Student: The target is a bacterial dinitrogenase iron-molybdenum cofactor protein, with this sequence: MKICVPSESNQGLKSEVYGHFGSAPFFITYDTESKNMEVIINSNEHHEHGACNPVAAISGKGVDAVVCAGIGAGAMHKLNAAGIKVYCGDYKFAEDCVNAVIKKEAVEMTADKACGGHSCGHH

The starting minibinder is: SNYLSDETFWRLLRRLAREFGVHYNLIIGLNYYTVILFRGGEKIFEKEYSKRYAVDALREVRRVLQ

The predicted pose of the binder on its target:
Amino acid sequence: MKICVPSESNQGLKSEVYGHFGSAPFFITYDTESKNMEVIINSNEHHEHGACNPVAAISGKGVDAVVCAGIGAGAMHKLNAAGIKVYCGDYKFAEDCVNAVIKKEAVEMTADKACGGHSCGHH
Amino acid sequence: SNYLSDETFWRLLRRLAREFGVHYNLIIGLNYYTVILFRGGEKIFEKEYSKRYAVDALREVRRVLQ
Repeated sequence: MKICVPSESNQGLKSEVYGHFGSAPFFITYDTESKNMEVIINSNEHHEHGACNPVAAISGKGVDAVVCAGIGAGAMHKLNAAGIKVYCGDYKFAEDCVNAVIKKEAVEMTADKACGGHSCGHH
Repeated sequence: SNYLSDETFWRLLRRLAREFGVHYNLIIGLNYYTVILFRGGEKIFEKEYSKRYAVDALREVRRVLQ
């Protein structure tokens, strides 16, 4: 299973989670079978209208799941349409997100439960 | 071979992207880079490179953007 986490830094599984999927500067991917890890660097963070699409990079790399604290409805729809599950979680480090999915403790969100850019119910 | 450090590769790719007014995703794996380029929100390029061809990758990116 390949798991993707929006991240504040390029420090692998020790990276701090970035709160919003669509504007994250980095994404950490981790394959639970091979133990391989990738970093996706996103040039268009949160301050310019999105000329780059992190969904394209994530979809092209066989990602099975995304764990995030917040996601826009459009991005969530694109991920689900690509067969990628979105899990809701407010974790500090990318490794915590990965472990939550492995332990089946993360709550999966569906497109019909997303509203107003909130995928997790903490705001 | 023409390898670069990951930091140098990223810095040079970022510089190219700024020069030509494009956005990018850079995927860094164990021994490879995947470079994805966007112009006006449209993907115009996607290719994976072995890290040992890092300089050639940047030359190809420049050619694509010119």

Tutor: Every structure and binding effect we discuss is a computational prediction, not a measurement.

Student: The first trial is p.Leu26Ile. In the binder's first strand, Leu26 rests against target Ile41, and their backbones share a hydrogen bond. What happens?

Tutor: Predicted binding is essentially unchanged, so the starting design remains the parent, our best so far. Ile26 keeps the backbone bond but loses the side-chain contact. Binder Asn25 and Ile28 pick up target Ile40 and Val39, perhaps compensating.

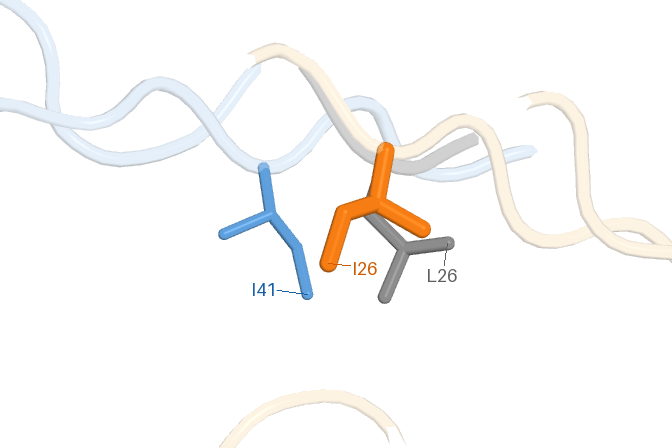
Close-up of p.Leu26Ile by target Ile41, with the old side chain gray, the new one orange and target residues blue. The close-ups each come from a single predicted structure, whose polar contacts are dashed; the text counts only contacts that most of the models share.

Student: What about p.His23Ile/p.Tyr24Ser, in the same strand? His23 touches target Ala51 and Cys52, while Tyr24 lies against target Ser43 and hydrogen-bonds to it through the backbone.

Tutor: The pair is expected to hurt. Ile23 only grazes target Ser43, and Ser24 keeps the hydrogen bonds without the packing. Binder Leu26 also loses its packing against target Ile41. A looser fit may be responsible, but neither substitution can be blamed individually.

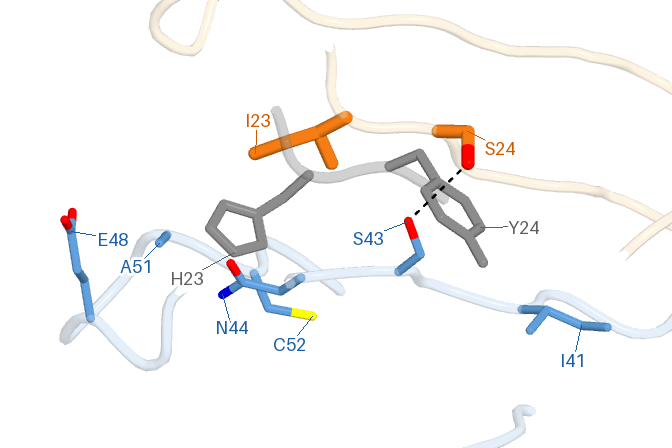
The p.His23Ile/p.Tyr24Ser substitutions, with target Ser43, Ala51 and Cys52.

Student: Further along, Ile28 pairs its backbone with target Val39 and contacts target Ile41. How does p.Ile28Thr fare?

Tutor: It is predicted to bind worse. The backbone bond survives, but Thr28 no longer packs against target Ile41, and binder Ile27 leaves target Ala57. A smaller, more polar side chain probably covers this hydrophobic surface less well.

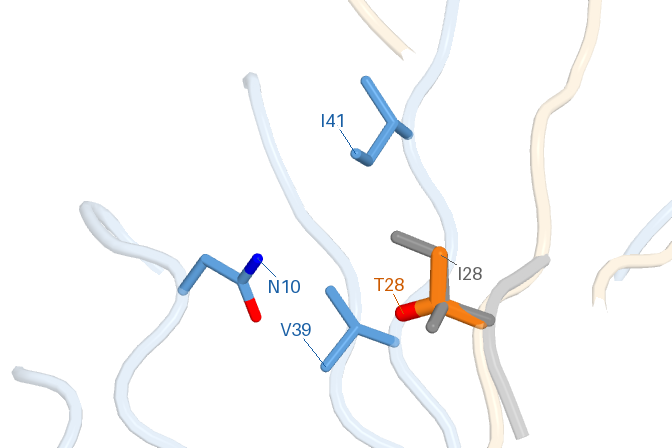
Close-up of p.Ile28Thr near target Val39 and Ile41.

Student: Asn25 hydrogen-bonds to target Asn42 and touches Ala57 in a target helix. What does p.Asn25Asp do?

Tutor: It is about level by the score, and the parent stays. Asp25 loses target Ala57 but still bonds to target Asn42. Either side chain can accept a hydrogen bond, which may explain the tolerance.

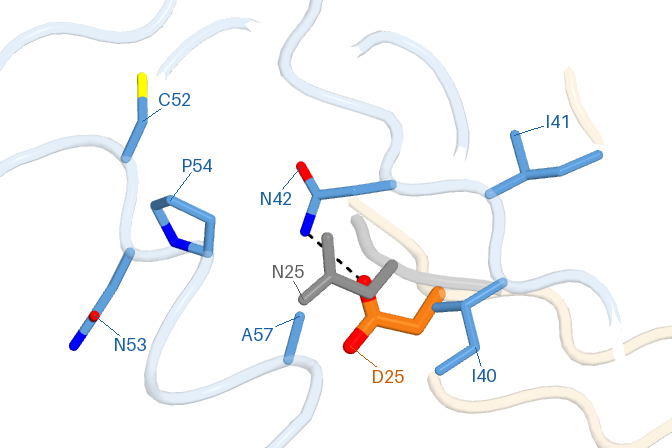
The p.Asn25Asp site, with target Asn42 and Ala57.

Student: In the binder's second strand, Thr34 lies against target Lys61 and hydrogen-bonds to it. And p.Thr34Ile?

Tutor: Predicted binding is stronger, and this becomes the parent. Ile34 has no lasting target contact here, and binder Glu48 loses its salt bridge to target Lys61, though binder Tyr32 gains a hydrogen bond to target Asn36. The contacts don't readily explain the gain. Isoleucine favors strands and might steady the binder's sheet.

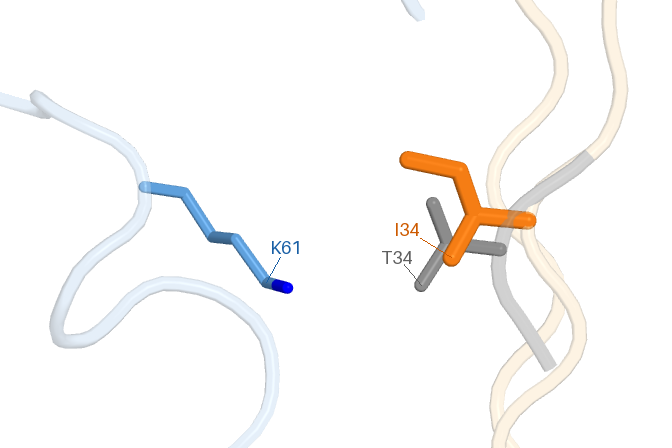
Close-up of p.Thr34Ile beside target Lys61.

Student: Next comes p.Leu26Phe/p.Glu46Gln. Leu26 sits on target Ile41, and Glu46, in the third strand, now forms a salt bridge with target Lys61.

Tutor: Together they are expected to make little difference, and neither is kept. Phe26 retains both the backbone bond and the packing, while neutral Gln46 loses steady contact with the target. The salt bridge may be dispensable, or the larger ring may offset its loss.

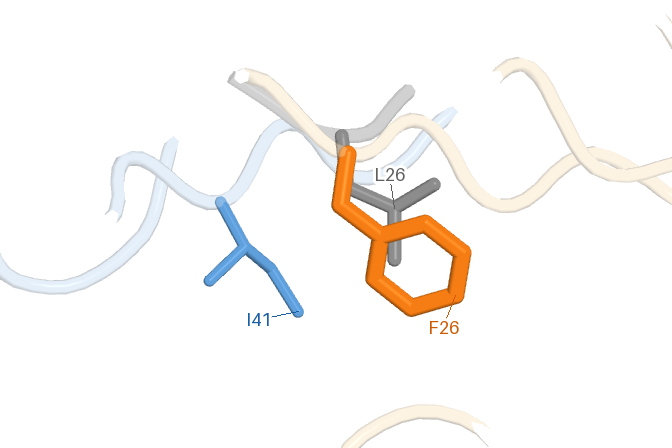
The p.Leu26Phe substitution against target Ile41.

Student: Gly41, in a binder loop, just brushes target Ala51. What comes of p.Gly41Ile?

Tutor: Predicted binding is much weaker. No reliable bound arrangement emerges, so there are no new contacts to read. Glycine can adopt backbone angles that branched residues resist, so isoleucine may distort the loop or crowd the target.

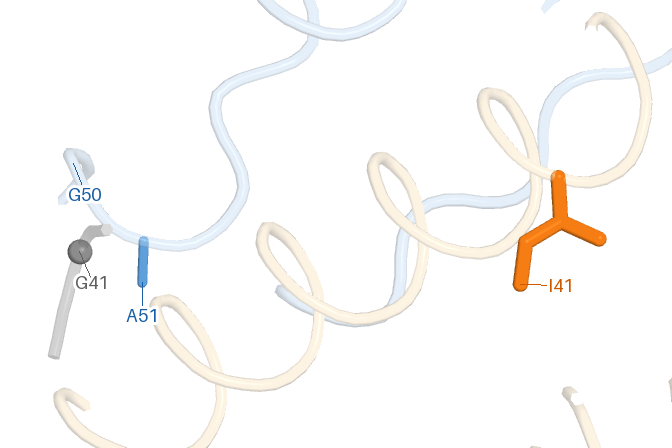
The p.Gly41Ile variant laid onto the parent's pose, near target Gly50 and Ala51.

Student: Then p.Tyr24Arg/p.Gly41Val changes the tyrosine on target Ser43 along with that glycine near target Ala51.

Tutor: This design is far inferior by the score, and its placement on the target is uncertain. Valine is branched like isoleucine, so the loop substitution could suffice to explain it. The arginine's share is unknown.

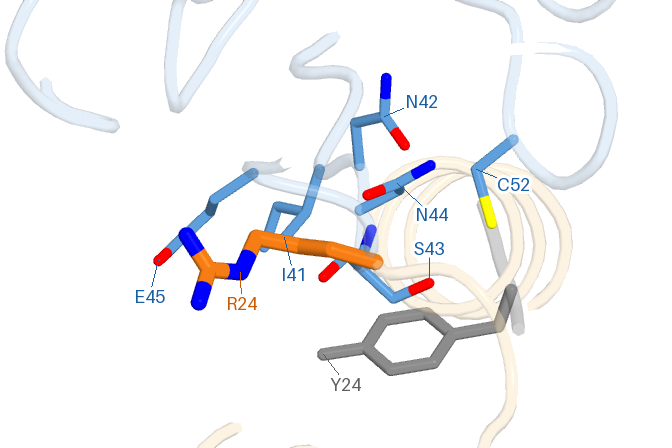
The p.Tyr24Arg substitution laid onto the parent's pose, with target Ser43, Asn44 and Glu45.

Student: How about p.Tyr24Asp/p.Ile28Val? In this parent, Tyr24 still engages target Ser43, and Ile28 makes only its backbone bond to target Val39.

Tutor: It is predicted to bind far worse, with no dependable docking. Exchanging an aromatic ring for a short acid is the more drastic change, so I suspect position 24. However, threonine was unfavorable at 28, so shrinking that residue may matter too.

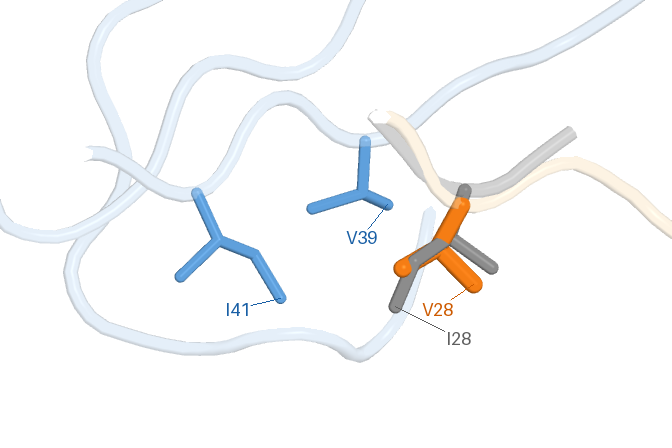
Close-up of p.Ile28Val with target Val39 and Ile41.

Student: Phe38, in the second strand, is only lightly in touch with target Cys52 in this parent. What follows from p.Phe38Val?

Tutor: Predicted binding hardly moves, and the parent is retained. Val38 packs against target Cys52, while binder His23 gains contact with target Glu48 and a hydrogen bond to the backbone of target His49. The large ring appears unnecessary here.

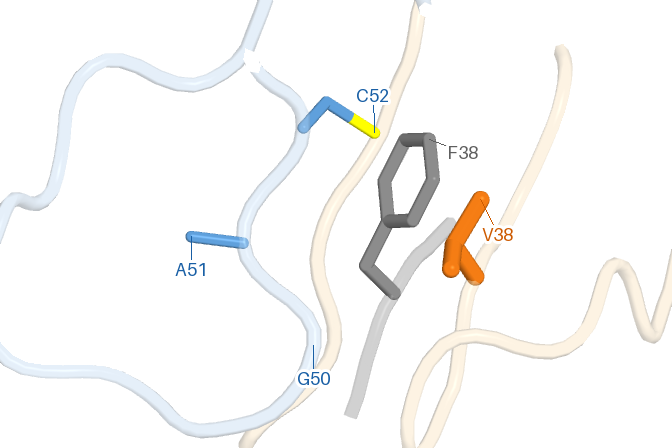
The p.Phe38Val site, with target Gly50, Ala51 and Cys52.

Student: Consider p.Gly21Glu/p.Glu46Asp. Gly21 lies in a loop with no regular target contact, and Glu46 pairs with target Lys61.

Tutor: The combination is expected to help, and both substitutions join Ile34 in the new parent. Glu21 also makes no steady contact, Asp46 preserves the salt bridge, and binder Asn25 gains a hydrogen bond to the backbone of target Ile41. The strand may sit more snugly, but we can't tell which substitution deserves the credit.

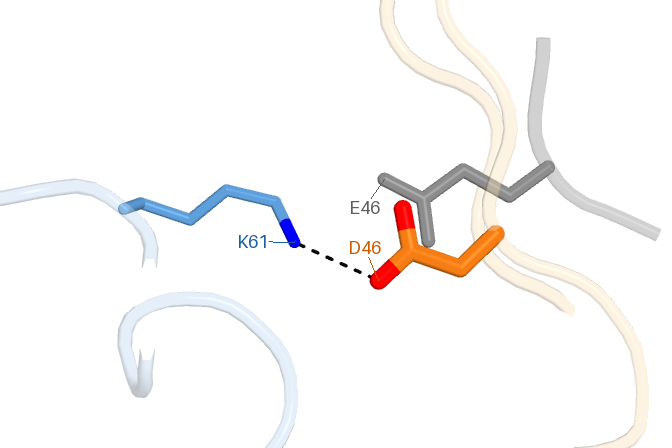
Close-up of p.Glu46Asp with target Lys61.

Student: Now p.Tyr24Arg/p.Phe38Leu. Tyr24 remains on target Ser43, and Phe38 currently rests on target Asn53 and Ala56.

Tutor: Predicted binding is far weaker, and no convincing complex forms. Since valine was tolerated at 38 in the previous parent, the arginine is the likelier cause. Every design lacking Tyr24 has fared worse, although each carried a second substitution.

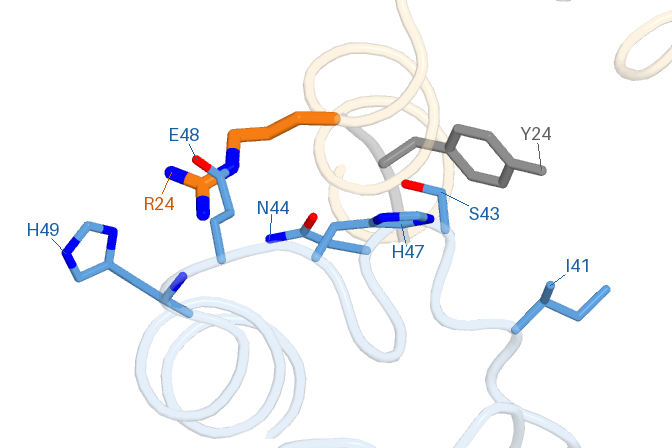
The p.Tyr24Arg substitution laid onto the parent's pose, near target Ser43, Asn44 and Glu48.

Student: In this parent, His23 leans on target Asn44. What does p.His23Tyr give?

Tutor: It is inferior by the score. Tyr23 scarcely reaches target Ser43, and binder Asn25 loses its bond to the backbone of target Ile41. Binder Ile36 and Phe38 also lose target Ala57 and Ala56, respectively. The bulkier ring may nudge the sheet out of place.

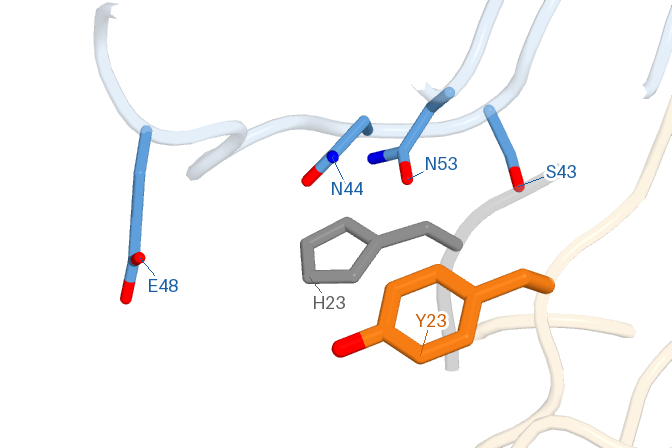
Close-up of p.His23Tyr with target Ser43 and Asn44.

Student: Ile27, in the first strand, lies across target Glu38 and Ile40. What about p.Ile27Ala?

Tutor: That is expected to hurt greatly. Ala27 makes only glancing contact with target Val39, Ile40 and Lys61, and binder His23, Asn25 and Tyr32 each lose an interaction. Isoleucine's hydrophobic bulk probably anchors the strand, and a methyl group cannot fill the same space.

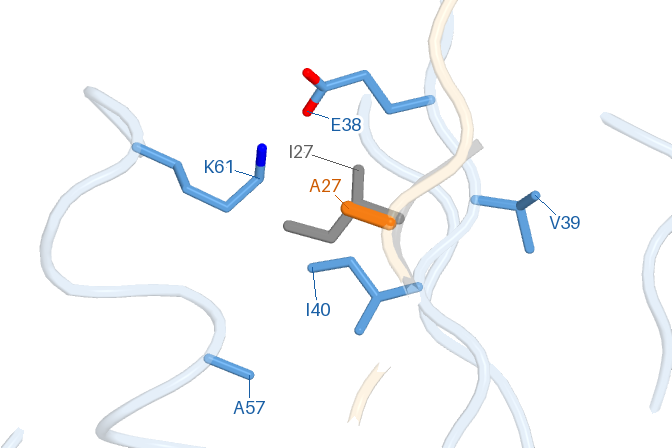
The p.Ile27Ala site, with target Glu38, Ile40 and Lys61.

Student: Returning to His23 and its contact with target Asn44, how does p.His23Lys do?

Tutor: It is predicted to bind worse. Lys23 merely skims target Ser43 and Glu45, forming no salt bridge, and binder Asn25 loses its bond to target Ile41. A long, flexible side chain seems to find no stable partner here, despite the nearby acid.

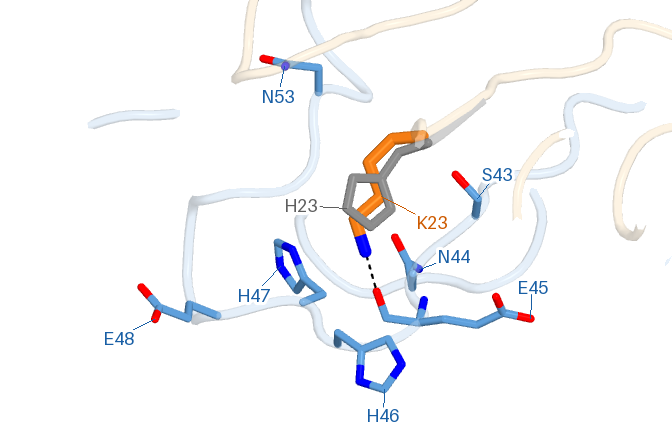
Close-up of p.His23Lys with target Ser43, Asn44 and Glu45.

Student: And p.Leu26Asp, where the leucine packs against target Ile41 and pairs with its backbone?

Tutor: Predicted binding is much weaker, with no trustworthy pose. Isoleucine and phenylalanine, both hydrophobic, were tolerated here. Aspartate would put a charge against a nonpolar surface and is poorly suited to strands, so it probably disrupts the pairing.

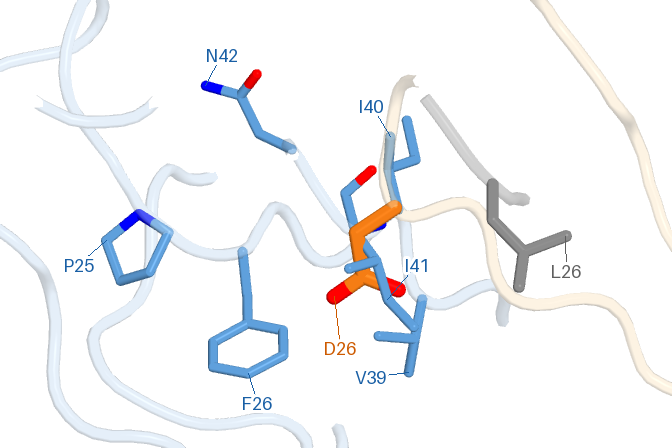
The p.Leu26Asp variant laid onto the parent's pose, near target Phe26 and Ile41.

Student: What does p.His23Asp do in place of the histidine touching target Asn44?

Tutor: It is superior by the score and becomes the parent. Asp23 hydrogen-bonds to target Ser43 and His46, including the latter's backbone, and nestles against that histidine. Binder Arg18 gains a salt bridge to target Glu45, although binder Asn25 loses its bond to target Ile41. A short hydrogen-bond acceptor apparently fits this target loop in a way that isoleucine, tyrosine and lysine do not.

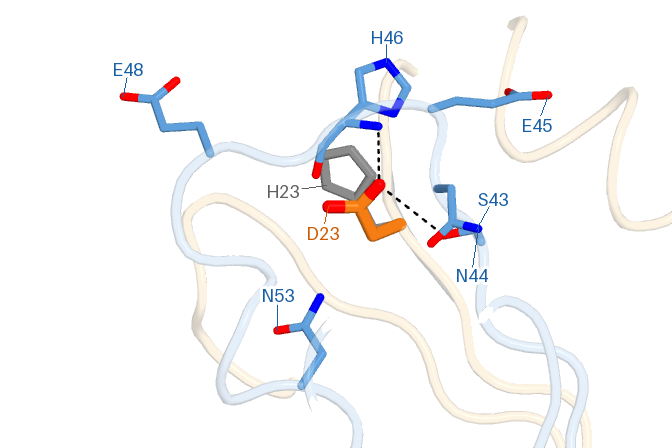
Close-up of p.His23Asp with target Ser43, Glu45 and His46.

Student: Which design is best overall?

Tutor: The one carrying p.Gly21Glu/p.His23Asp/p.Thr34Ile/p.Glu46Asp. It is predicted to bind far better than the starting design, with a confidently modelled interface. Its sequence is: SNYLSDETFWRLLRRLAREFEVDYNLIIGLNYYIVILFRGGEKIFDKEYSKRYAVDALREVRRVLQ

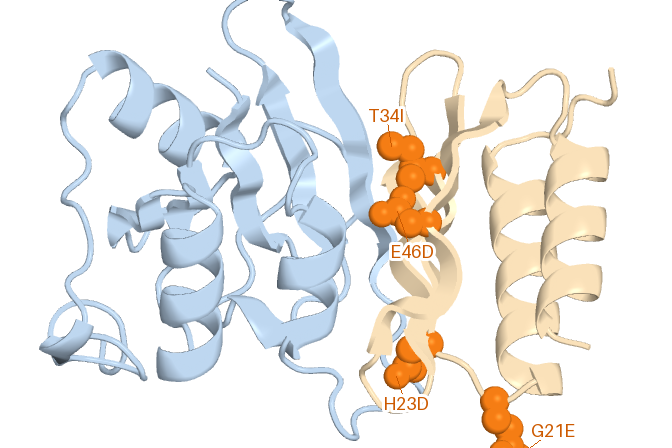
The whole final complex, with the target pale blue, the binder pale orange and the side chains that differ from the start as orange spheres.

Student: So what does this target want from a binder?

Tutor: The predictions favor a strand running along the target's own, with binder residues 24, 26 and 28 bonded through the backbone to target Ser43, Ile41 and Val39. On that binder strand, they favor sizeable hydrophobic side chains at 26, 27 and 28, probably tyrosine at 24, and aspartate at 23 to engage target Ser43 and His46. Either asparagine or aspartate at 25 can reach target Asn42.

Around this core, binder Trp10 covers target Phe26 and Ile41, and binder Tyr32 bonds to target Asn36 and Glu38, though neither was varied. Isoleucine is preferred to threonine at binder position 34 and ends up against target Lys61. Binder Asp46 pairs with that lysine too, but the bridge may be optional, and binder position 38 accepts a smaller hydrophobic residue.

Within the binder, the predictions argue against an acid at 26, alanine at 27, threonine at 28, long or bulky replacements at 23, and branched residues in place of Gly41.